Mutations in an antibody Fv against an HxlR family regulator

The target is an HxlR family transcriptional regulator from Bacteroidota: MYERKLPVNLDCGLHLFMEVMNGKWKINLIWCIHSGIRRPGELQRKIPKASRRLLDTQLNQLVEHGILFKSRFDQLPLKVEYTLTPLGQTLIPIIELTAQWGEDHRGVLEPLFT

The starting Fv, numbered sequentially along each chain, is: VH: QVQLQESGPGLVKPSETLSLTCTVSGFSVSNYDWHWVRQAPGKGLEWLGVIDTDRDTLYNTPFTSRLTISVDTSKNQFSLKLSSVTAADTAVYYCAREFRGYLDHWGQGTLVTVSS VL: EIVLTQSPDFQSVTPKEKVTITCRASQSAYTNLHWYQQKPDQSPKLLIKHANMLHSGIPSRFSGSGSGTDFTLTINSLEAEDAATYYCQQNDAGIITFGQGTKLEIK

Computed backbone of the complex, before any changes:
């Protein structure tokens, strides 16, 4: 795992945002959880290109940064769910705007990657 | 620009299968989740089901034994089949595109009447 | 299944007044709650997404608020063209439910 950049620049809100969202799958995870997909196995099925270990790492980072709650239910089988915190919910409009930007420019962007 | 157009017979006999097709233009049907929603005359909106980009389906519980949603990528279409219809299935049927949890594009709707 | 209950079922309102429509969810929908307008013989039209985001092209007199179980659609200074039926909608892992609808008429 690549170690964090040294030092972290906290003087700019953009850098604070980037530190929280630094992870290839974090946007997808936040969105899936907003959509109602909250268990690790279900999240893996929605993001098959990511290893389960990488997803678990990024989920734990989002919990550490106050974006997600992790809930553990003592039942058989053991149930773990992730939900958005109030802070995490404030990211949804931002993620929606980034998604809308991609859709608005699909004609230009899509050919670049195919 | 995304456009959706429902097509199919407007009249279906009881006990037969209602079959509708939604033609998608402006985008590939493979890139989004697609829903069917209906509205009985004078009633509210009723969600029927969805087909996702992996062609997995989810159906509203009352319809799980009668409903099939499918995609035809070569024609850029998705379809609805509802078997064993009764007069209670008379409704305007809408196809719709999901984007990020909401339905941002709707077809204009087609009335299907179930009558002898 | 998350059940959405709207209030009121029907409201007759005067132009230029403020209108408030509520949607109560049987369990938390967080902010994954959206609002639609449907005029007679027309398809539903998206107004508000994610509880409080105005959809593109929708007049700024429309706004949404709430999270969890209690949500509100507000029309500030009602216009005649706003006479319609309004629906809330939630999405939980691909499963959609709609509220029963709120019909607004102009006095």
């Amino acid at each position: 795992m690549y170690e964090r950049k040294l030092p972290v620049n906290l003087d700019c809100g953009l850098h604070l945002f980037m530190e929280v969202m630094n992870g290839k799958w974090k946007i997808n995870l936040i969105w899936c959880i907003h959509s109602g997909i909250r268990r690790p196995g279900e999240l893996q099925r929605k993001i098959p290109k990511a290893s389960r270990r990488l997803l678990d790492t990024q989920l734990n980072q989002l919990v550490e940064h106050g974006i997600l709650f992790k809930s553990r239910f003592d039942q058989l089988p053991l149930k773990v769910e992730y939900t958005l915190t109030p802070l995490g919910q404030t990211l949804i409009p931002i993620i929606e705007l980034t998604a809308q930007w991609g859709e608005d420019h699909r004609g230009v962007l899509e050919p670049l990657f195919t | 620009q995304v456009q959706l157009q429902e097509s199919g017979p407007g009249l279906v006999k009881p006990s037969e299968t209602l079959s509708l097709t939604c033609t998608v233009s402006g985008f590939s049907v493979s890139n989004y989740d697609w829903h069917w929603v209906r509205q009985a005359p004078g009633k509210g909106l009723e969600w029927l089901g969805v087909i996702d980009t992996d062609r997995d389906t989810l159906y509203n519980t009352p319809f799980t034994s009668r409903l099939t949603i499918s995609v035809d990528t070569s024609k850029n279409q998705f379809s609805l089949k509802l078997s064993s219809v009764t007069a209670a299935d008379t409704a305007v049927y809408y196809c719709a595109r999901e984007f990020r949890g909401y339905l941002d594009h709707w077809g204009q709707g087609t009335l299907v009447t179930v009558s002898s | 299944e998350i059940v959405l209950t709207q209030s009121p079922d029907f409201q007759s309102v005067t132009p230029k007044e403020k209108v408030t429509i509520t949607c109560r969810a049987s369990q938390s929908a967080y902010t994954n709650l959206h609002w639609y307008q449907q005029k007679p013989d027309q398809s539903p039209k998206l107004l508000i997404k994610h509880a409080n985001m105005l959809h593109s092209g929708i007049p700024s007199r429309f706004s949404g608020s709430g999270s969890g179980t209690d949500f509100t659609l507000t029309i500030n200074s009602l216009e005649a063209e706003d006479a319609a039926t309004y629906y809330c909608q939630q999405n939980d892992a691909g499963i959609i439910t709609f509220g029963q609808g709120t019909k607004l008429e102009i006095k």

All structures and binding effects here come from computation rather than measurement.

The first design, H:F99N/H:G101L, greatly weakens predicted binding (H: and L: mark the heavy and light chains; target residues have no prefix). In the parent, the best design so far, H:F99 of CDR-H3 lies against A99 and E103, while H:G101 grazes W31. The mutant has no reliable pose. Losing an aromatic face or crowding the glycine site could be responsible.

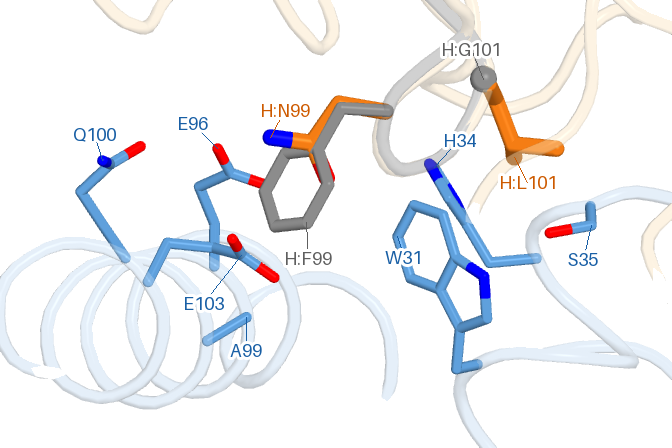
H:F99N/H:G101L overlaid on the parent's pose near W31, A99 and E103, with old side chains gray, new ones orange and target residues blue. Only one of the repeated predictions is pictured each time, with dashes for its possible hydrogen bonds; a bond that most other predictions lack is treated as absent in the text.

Computed against the parent, H:Y32R/H:G101W is strongly negative for binding. H:Y32, in CDR-H1, hydrogen bonds to E103 and R106, and the mutant finds no convincing placement. Arginine might be repelled by R106, and tryptophan demands far more room than glycine, but the effects cannot be separated.

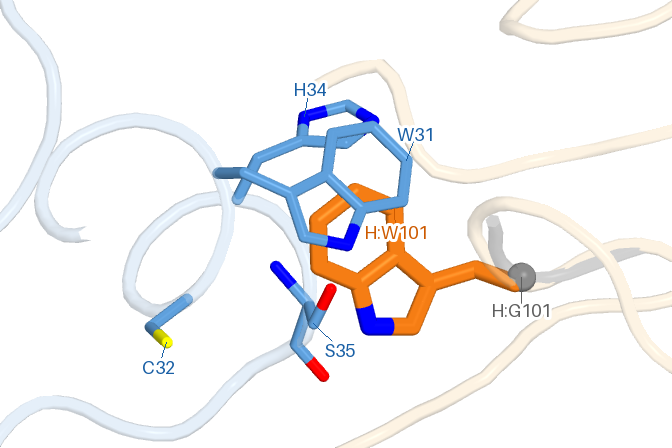
H:G101W overlaid on the parent's pose beside W31, H34 and S35.

When you put H:G101D alone into the binder, predicted affinity falls sharply. The glycine only brushes W31, yet with aspartate the complex is no longer well defined. So faint a contact does not explain the loss, which may have more to do with how this parent's loop accommodates the new side chain.

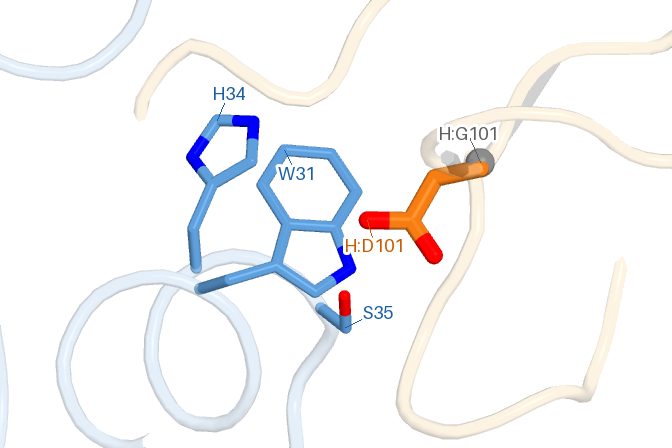
H:G101D superposed on the parent's pose, with W31, H34 and S35.

With H:R100V/L:M53K, the complex is expected to form much less readily. H:R100 rests on W31 and A99 and forms a salt bridge with E96, while L:M53 of CDR-L2 covers P93, E96 and L97. No dependable pose emerges. Valine may be too short for its patch, and lysine may put charge on a partly nonpolar surface.

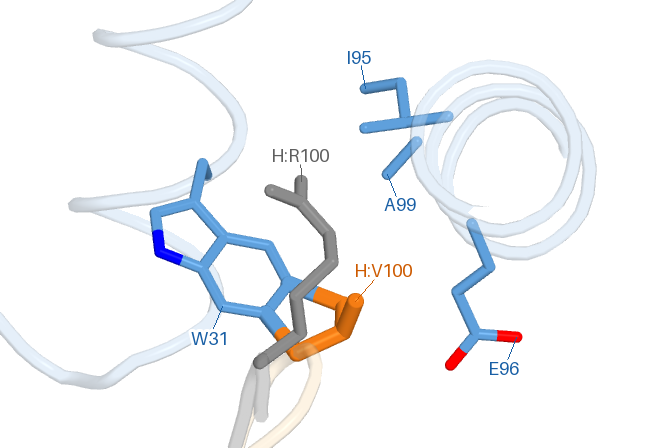
H:R100V with W31, I95, E96 and A99.

L:D92R/L:G94E produces far looser predicted binding than the parent. These CDR-L3 mutations reverse the charge of L:D92, the salt bridge partner of R38, and add a side chain where L:G94 skims S35. The mutant cannot be placed reliably. Repulsion from R38 is plausible, though the glutamate could contribute.

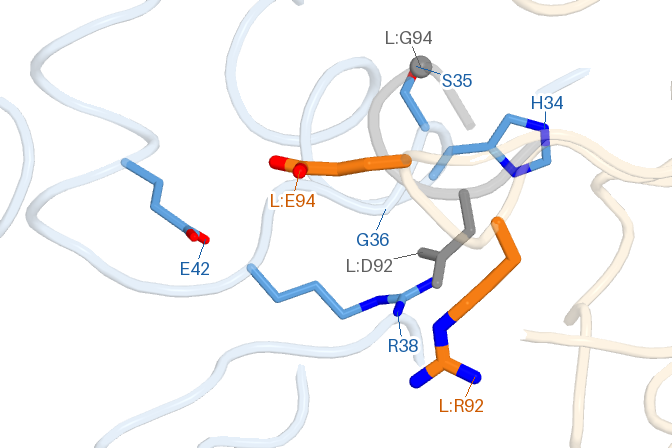
L:D92R/L:G94E laid onto the parent's pose near S35, G36 and R38.

H:Y32H/L:K49Q is a large predicted loss for binding. L:K49 is a framework residue, but it leans on E96 and pairs with its charge, which neutral glutamine cannot do. Histidine may also fall short of the tyrosine's hydrogen bonds to E103 and R106. With the pose unresolved, both explanations remain inferences.

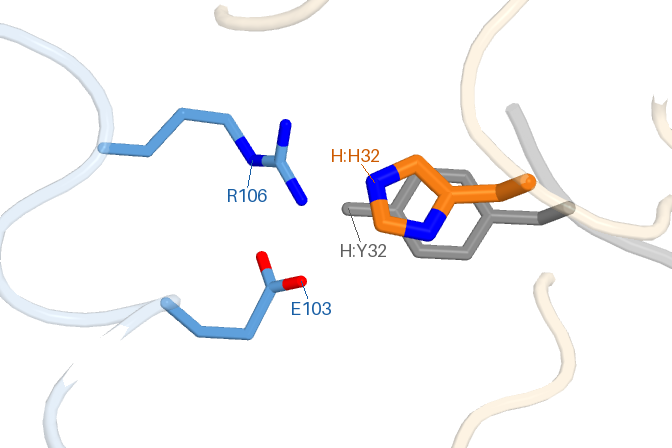
H:Y32H beside E103 and R106.

H:R100F/L:Y30H weakens binding in the model. Phenylalanine gives up the E96 salt bridge and sits against W31, I95, E96 and A99. In CDR-L1, L:Y30 lies on R38 and T83, whereas histidine contacts only R38, adding a hydrogen bond. The neighbours shift too: L:H50 trades packing on W31 and E96 for H34, L:N32 loses its packing on H34, and H:N31 picks up R106. Neither mutation can be singled out from this design.

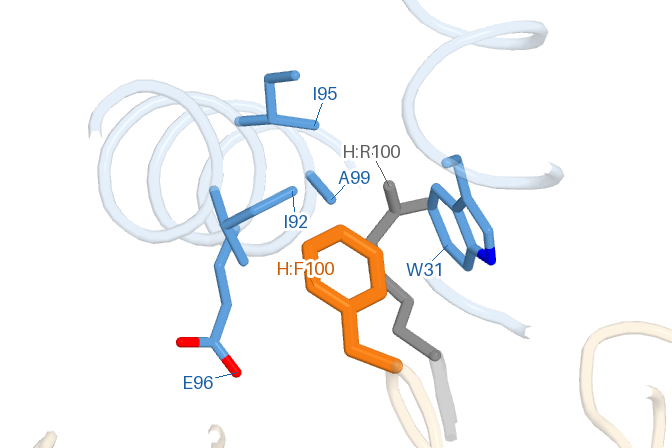
H:R100F among W31, I95, E96 and A99.

For L:Y30F/L:K49Q, the computed outcome is strongly negative. Phenylalanine retains the ring that meets R38 and T83, dropping only the hydroxyl, while glutamine again removes a charge partner of E96. Both designs containing L:K49Q lack a credible pose, which casts suspicion on that mutation without isolating it.

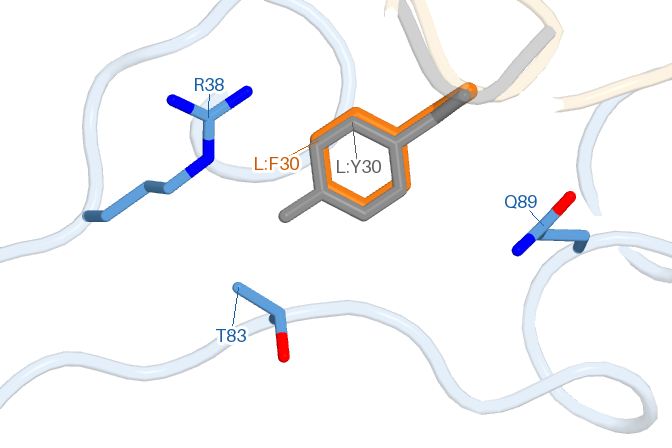
L:Y30F with R38, T83 and Q89.

Put H:Y102I/L:N32T into the binder and modelled affinity drops steeply, leaving no settled pose. In the parent, H:Y102 of CDR-H3 hydrogen bonds to E96 and L:N32 of CDR-L1 to the backbone of H34, each also packing against its partner. Isoleucine's side chain cannot hydrogen bond, and threonine may not reach as asparagine does.

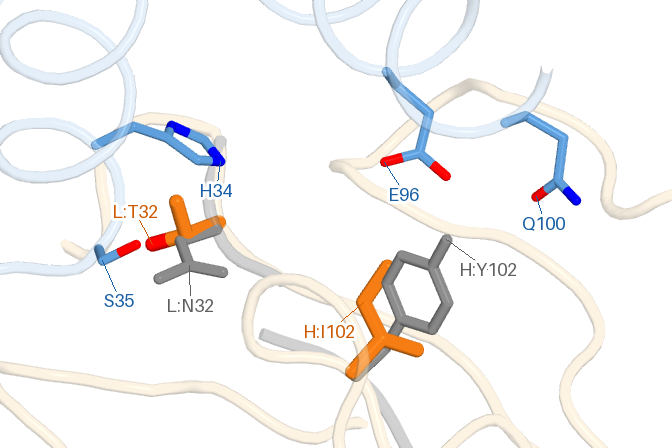
H:Y102I/L:N32T overlaid on the parent's pose near H34 and E96.

If the binder takes L:Y30H alone, the complex is predicted to form less readily. Histidine hydrogen bonds to R38 but gives up the tyrosine's packing against R38 and T83. The broader ring seems to be worth more here than the new polar contact.

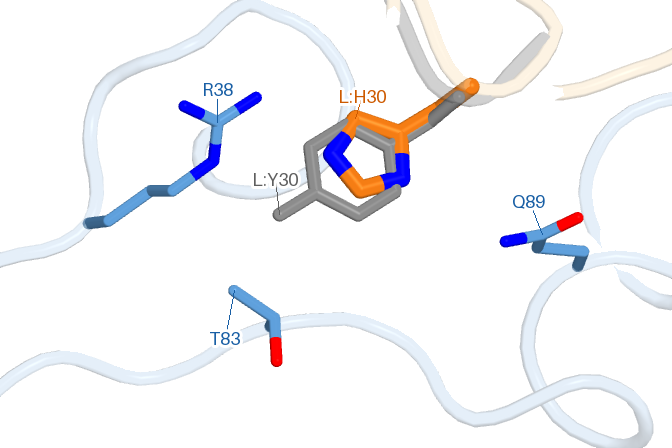
L:Y30H next to R38, T83 and Q89.

Compared with the parent, H:Y32F/L:H50Y gives much looser computed binding. L:H50, in CDR-L2, nestles among W31, I92 and E96 and hydrogen bonds to both H34 and E96. A larger tyrosine may fit poorly there, and phenylalanine in place of H:Y32 lacks the hydroxyl for bonding to E103 and R106. The mutant has no clear binding position, and either change could be the cause.

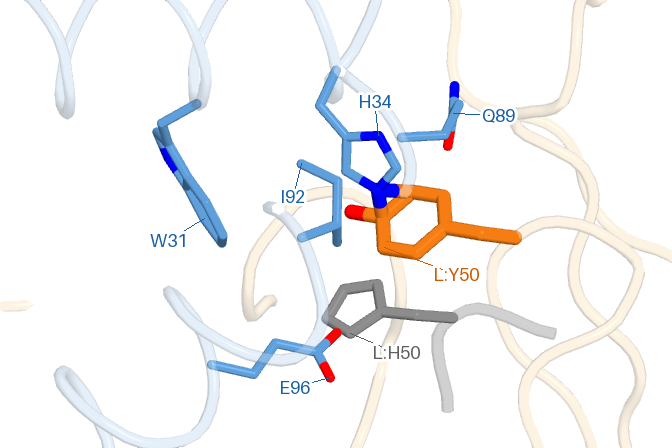
L:H50Y among W31, H34, I92 and E96.

L:D92R by itself is a large loss for predicted binding. The salt bridge to R38 becomes impossible, and no trustworthy pose remains. The mutation is therefore damaging without L:G94E, probably because it swaps attraction to R38 for repulsion.

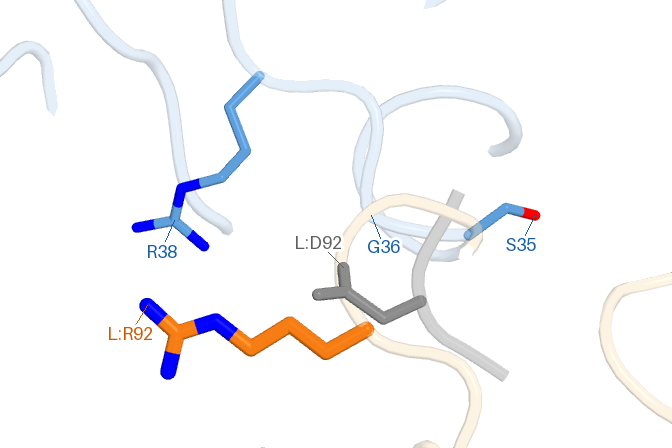
L:D92R with S35, G36 and R38.

H:R100M improves predicted binding, and this design becomes the parent. Methionine keeps the arginine's contacts with W31 and A99, adds I95, and lies along E96 instead of pairing with its charge. Nearby, H:N31 gains a contact with R106. The patch appears to suit a long, flexible, nonpolar side chain, and the salt bridge may be dispensable because E96 still has L:K49 as a partner. Phenylalanine reached the same target residues, but it came with L:Y30H, which is unfavorable on its own, so the two replacements cannot be compared directly.

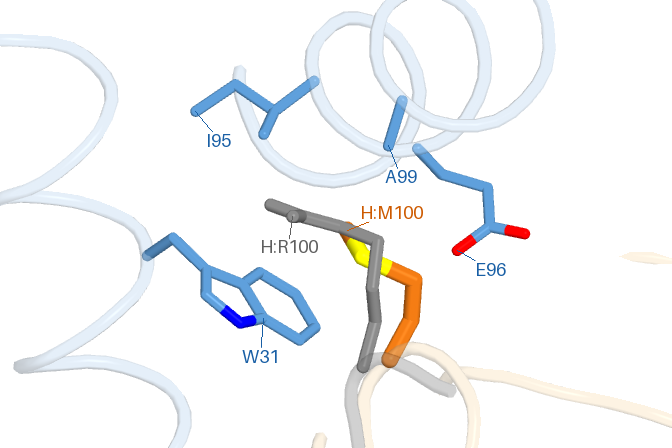
H:R100M beside W31, I95, E96 and A99.

Computed against this new parent, L:Y30H/L:D92K is negative for binding. Histidine again hydrogen bonds to R38 and rests against it, but no longer reaches T83. Lysine gives up the salt bridge to R38 and only skims S35 and G36. Beyond the mutated sites, L:N32 loses its hydrogen bond to the H34 backbone and L:A93 its packing against G36. The result fits the earlier single mutations at these positions, which suggest that R38 is better served by a broad ring and a negative charge.

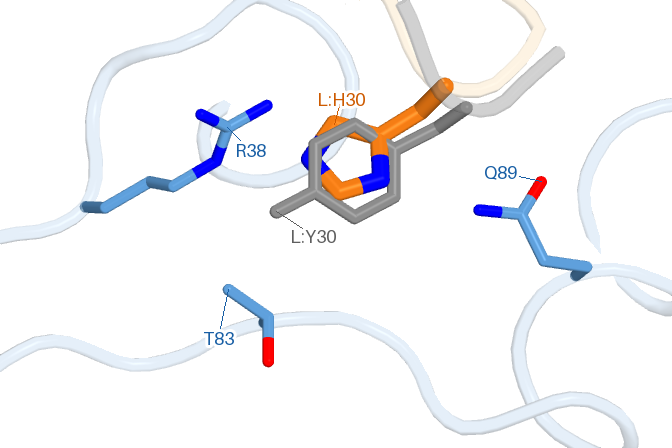
L:Y30H near R38, T83 and Q89.

When you put H:Y32L/H:G101D into the binder, predicted affinity rises, and both mutations join H:R100M in the parent. Aspartate now sits against W31 and S35 and hydrogen bonds to S35, where glycine hardly met the target. Leucine gives up the tyrosine's hydrogen bond and just grazes E103, and L:H50 loses its hydrogen bond to E96. The new contacts belong to the aspartate, though the pair does not isolate its contribution. Recall that H:G101D alone was strongly unfavorable in the starting Fv. Its neighbour has since changed from arginine to methionine, which may let the loop settle differently, but the leucine could also play a part.

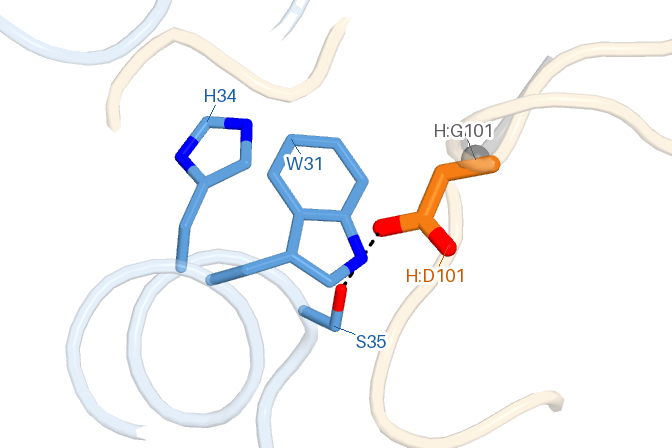
H:G101D with W31, H34 and S35.

If the binder undergoes H:N31Y/H:L32N, the complex is expected to form about as readily, so the parent stays. In CDR-H1, the new tyrosine keeps the contact that H:N31 makes with R106 and adds a hydrogen bond to E110. Next door, asparagine makes no lasting contact with the target, where H:L32 had a faint one with E103. A small gain and a small loss may cancel, or neither may matter much; a hydrogen bond near the rim of an interface has to compete with water.

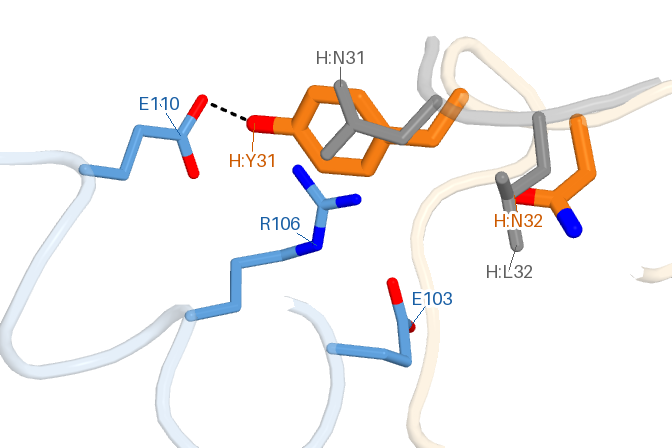
H:N31Y/H:L32N near E103, R106 and E110.

H:L32Y/L:N91Y produces tighter modelled binding than the parent, and the design is carried forward. The first mutation restores the original tyrosine, which again lies against E103 and hydrogen bonds to it. In CDR-L3, L:N91 scarcely reaches S35, whereas the larger tyrosine presses against it. Both sites thus turn a glancing contact into a fuller one, and either or both could account for the gain. The design also shows that H:D101 can be accommodated without H:L32, which points toward H:R100M as the change that made the aspartate acceptable, although L:N91Y complicates that comparison.

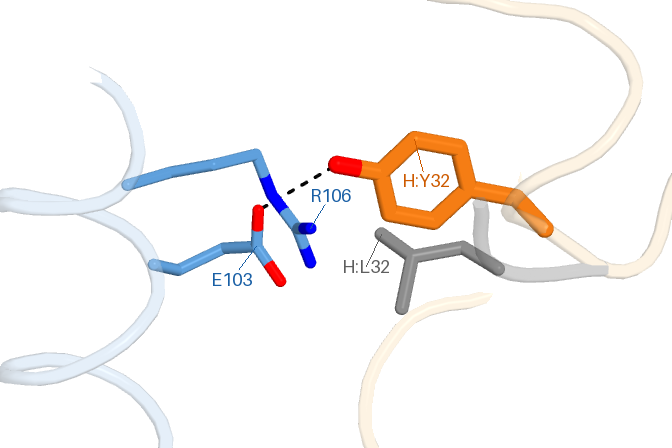
H:L32Y beside E103 and R106.

H:Y102R/L:T31S is a predicted loss for binding, and the parent is kept. Arginine forms a salt bridge with E96 in place of the tyrosine's hydrogen bond and packing. In CDR-L1, L:T31 rests on Q89, while the smaller serine leaves it and only brushes H34 and I92. With L:K49 already paired to E96, another positive charge may not repay the loss of the ring, but the missing threonine methyl could matter as well.

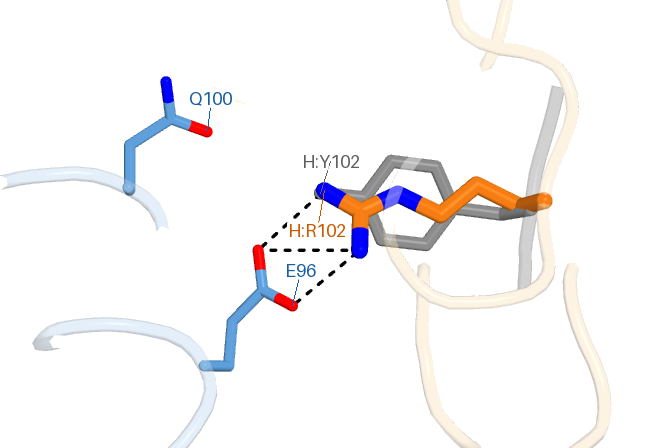
H:Y102R with E96 and Q100.

The best design overall carries H:R100M/H:G101D/L:N91Y, has a well-defined modelled interface, and is predicted to bind far better than the starting Fv: VH: QVQLQESGPGLVKPSETLSLTCTVSGFSVSNYDWHWVRQAPGKGLEWLGVIDTDRDTLYNTPFTSRLTISVDTSKNQFSLKLSSVTAADTAVYYCAREFMDYLDHWGQGTLVTVSS VL: EIVLTQSPDFQSVTPKEKVTITCRASQSAYTNLHWYQQKPDQSPKLLIKHANMLHSGIPSRFSGSGSGTDFTLTINSLEAEDAATYYCQQYDAGIITFGQGTKLEIK

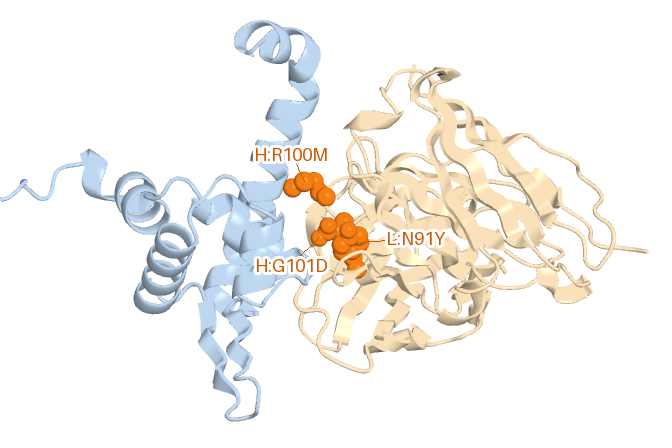
The whole final complex, with the target pale blue, the binder pale orange and the side chains of H:R100M/H:G101D/L:N91Y as orange spheres.

Taken together, the predictions favor a binder that covers the helical surface around W31, E96 and A99 with mostly nonpolar and aromatic side chains while still giving E96 polar partners. H:M100 supplies a long, flexible chain over W31 and A99, and it is the only gain traced to a single mutation. H:F99 and L:M53 extend that cover, L:H50 fits among W31, H34 and I92, and E96 receives a positive charge from L:K49 and a hydroxyl from H:Y102. Farther along, H:Y32 offers a ring and a hydrogen bond to E103. Apart from H:M100, these positions were changed only in pairs, so their individual importance is inferred.

Around H34 to R38, the models favor the broad ring of L:Y30 and the negative charge of L:D92 against R38, with hydrogen bonds from L:N32 and L:A93 to the target backbone. S35 is met by the short acid of H:D101 and the ring of L:Y91, though the aspartate appears in favorable designs only alongside H:M100. The clearest things to avoid are a positive charge in place of L:D92, histidine in place of L:Y30, and H:G101D in the otherwise unchanged starting Fv. With less certainty, the predictions also argue against neutralizing L:K49, enlarging L:H50, putting a bulky hydrophobic residue in place of H:G101, and giving up the rings of H:F99 or H:Y102.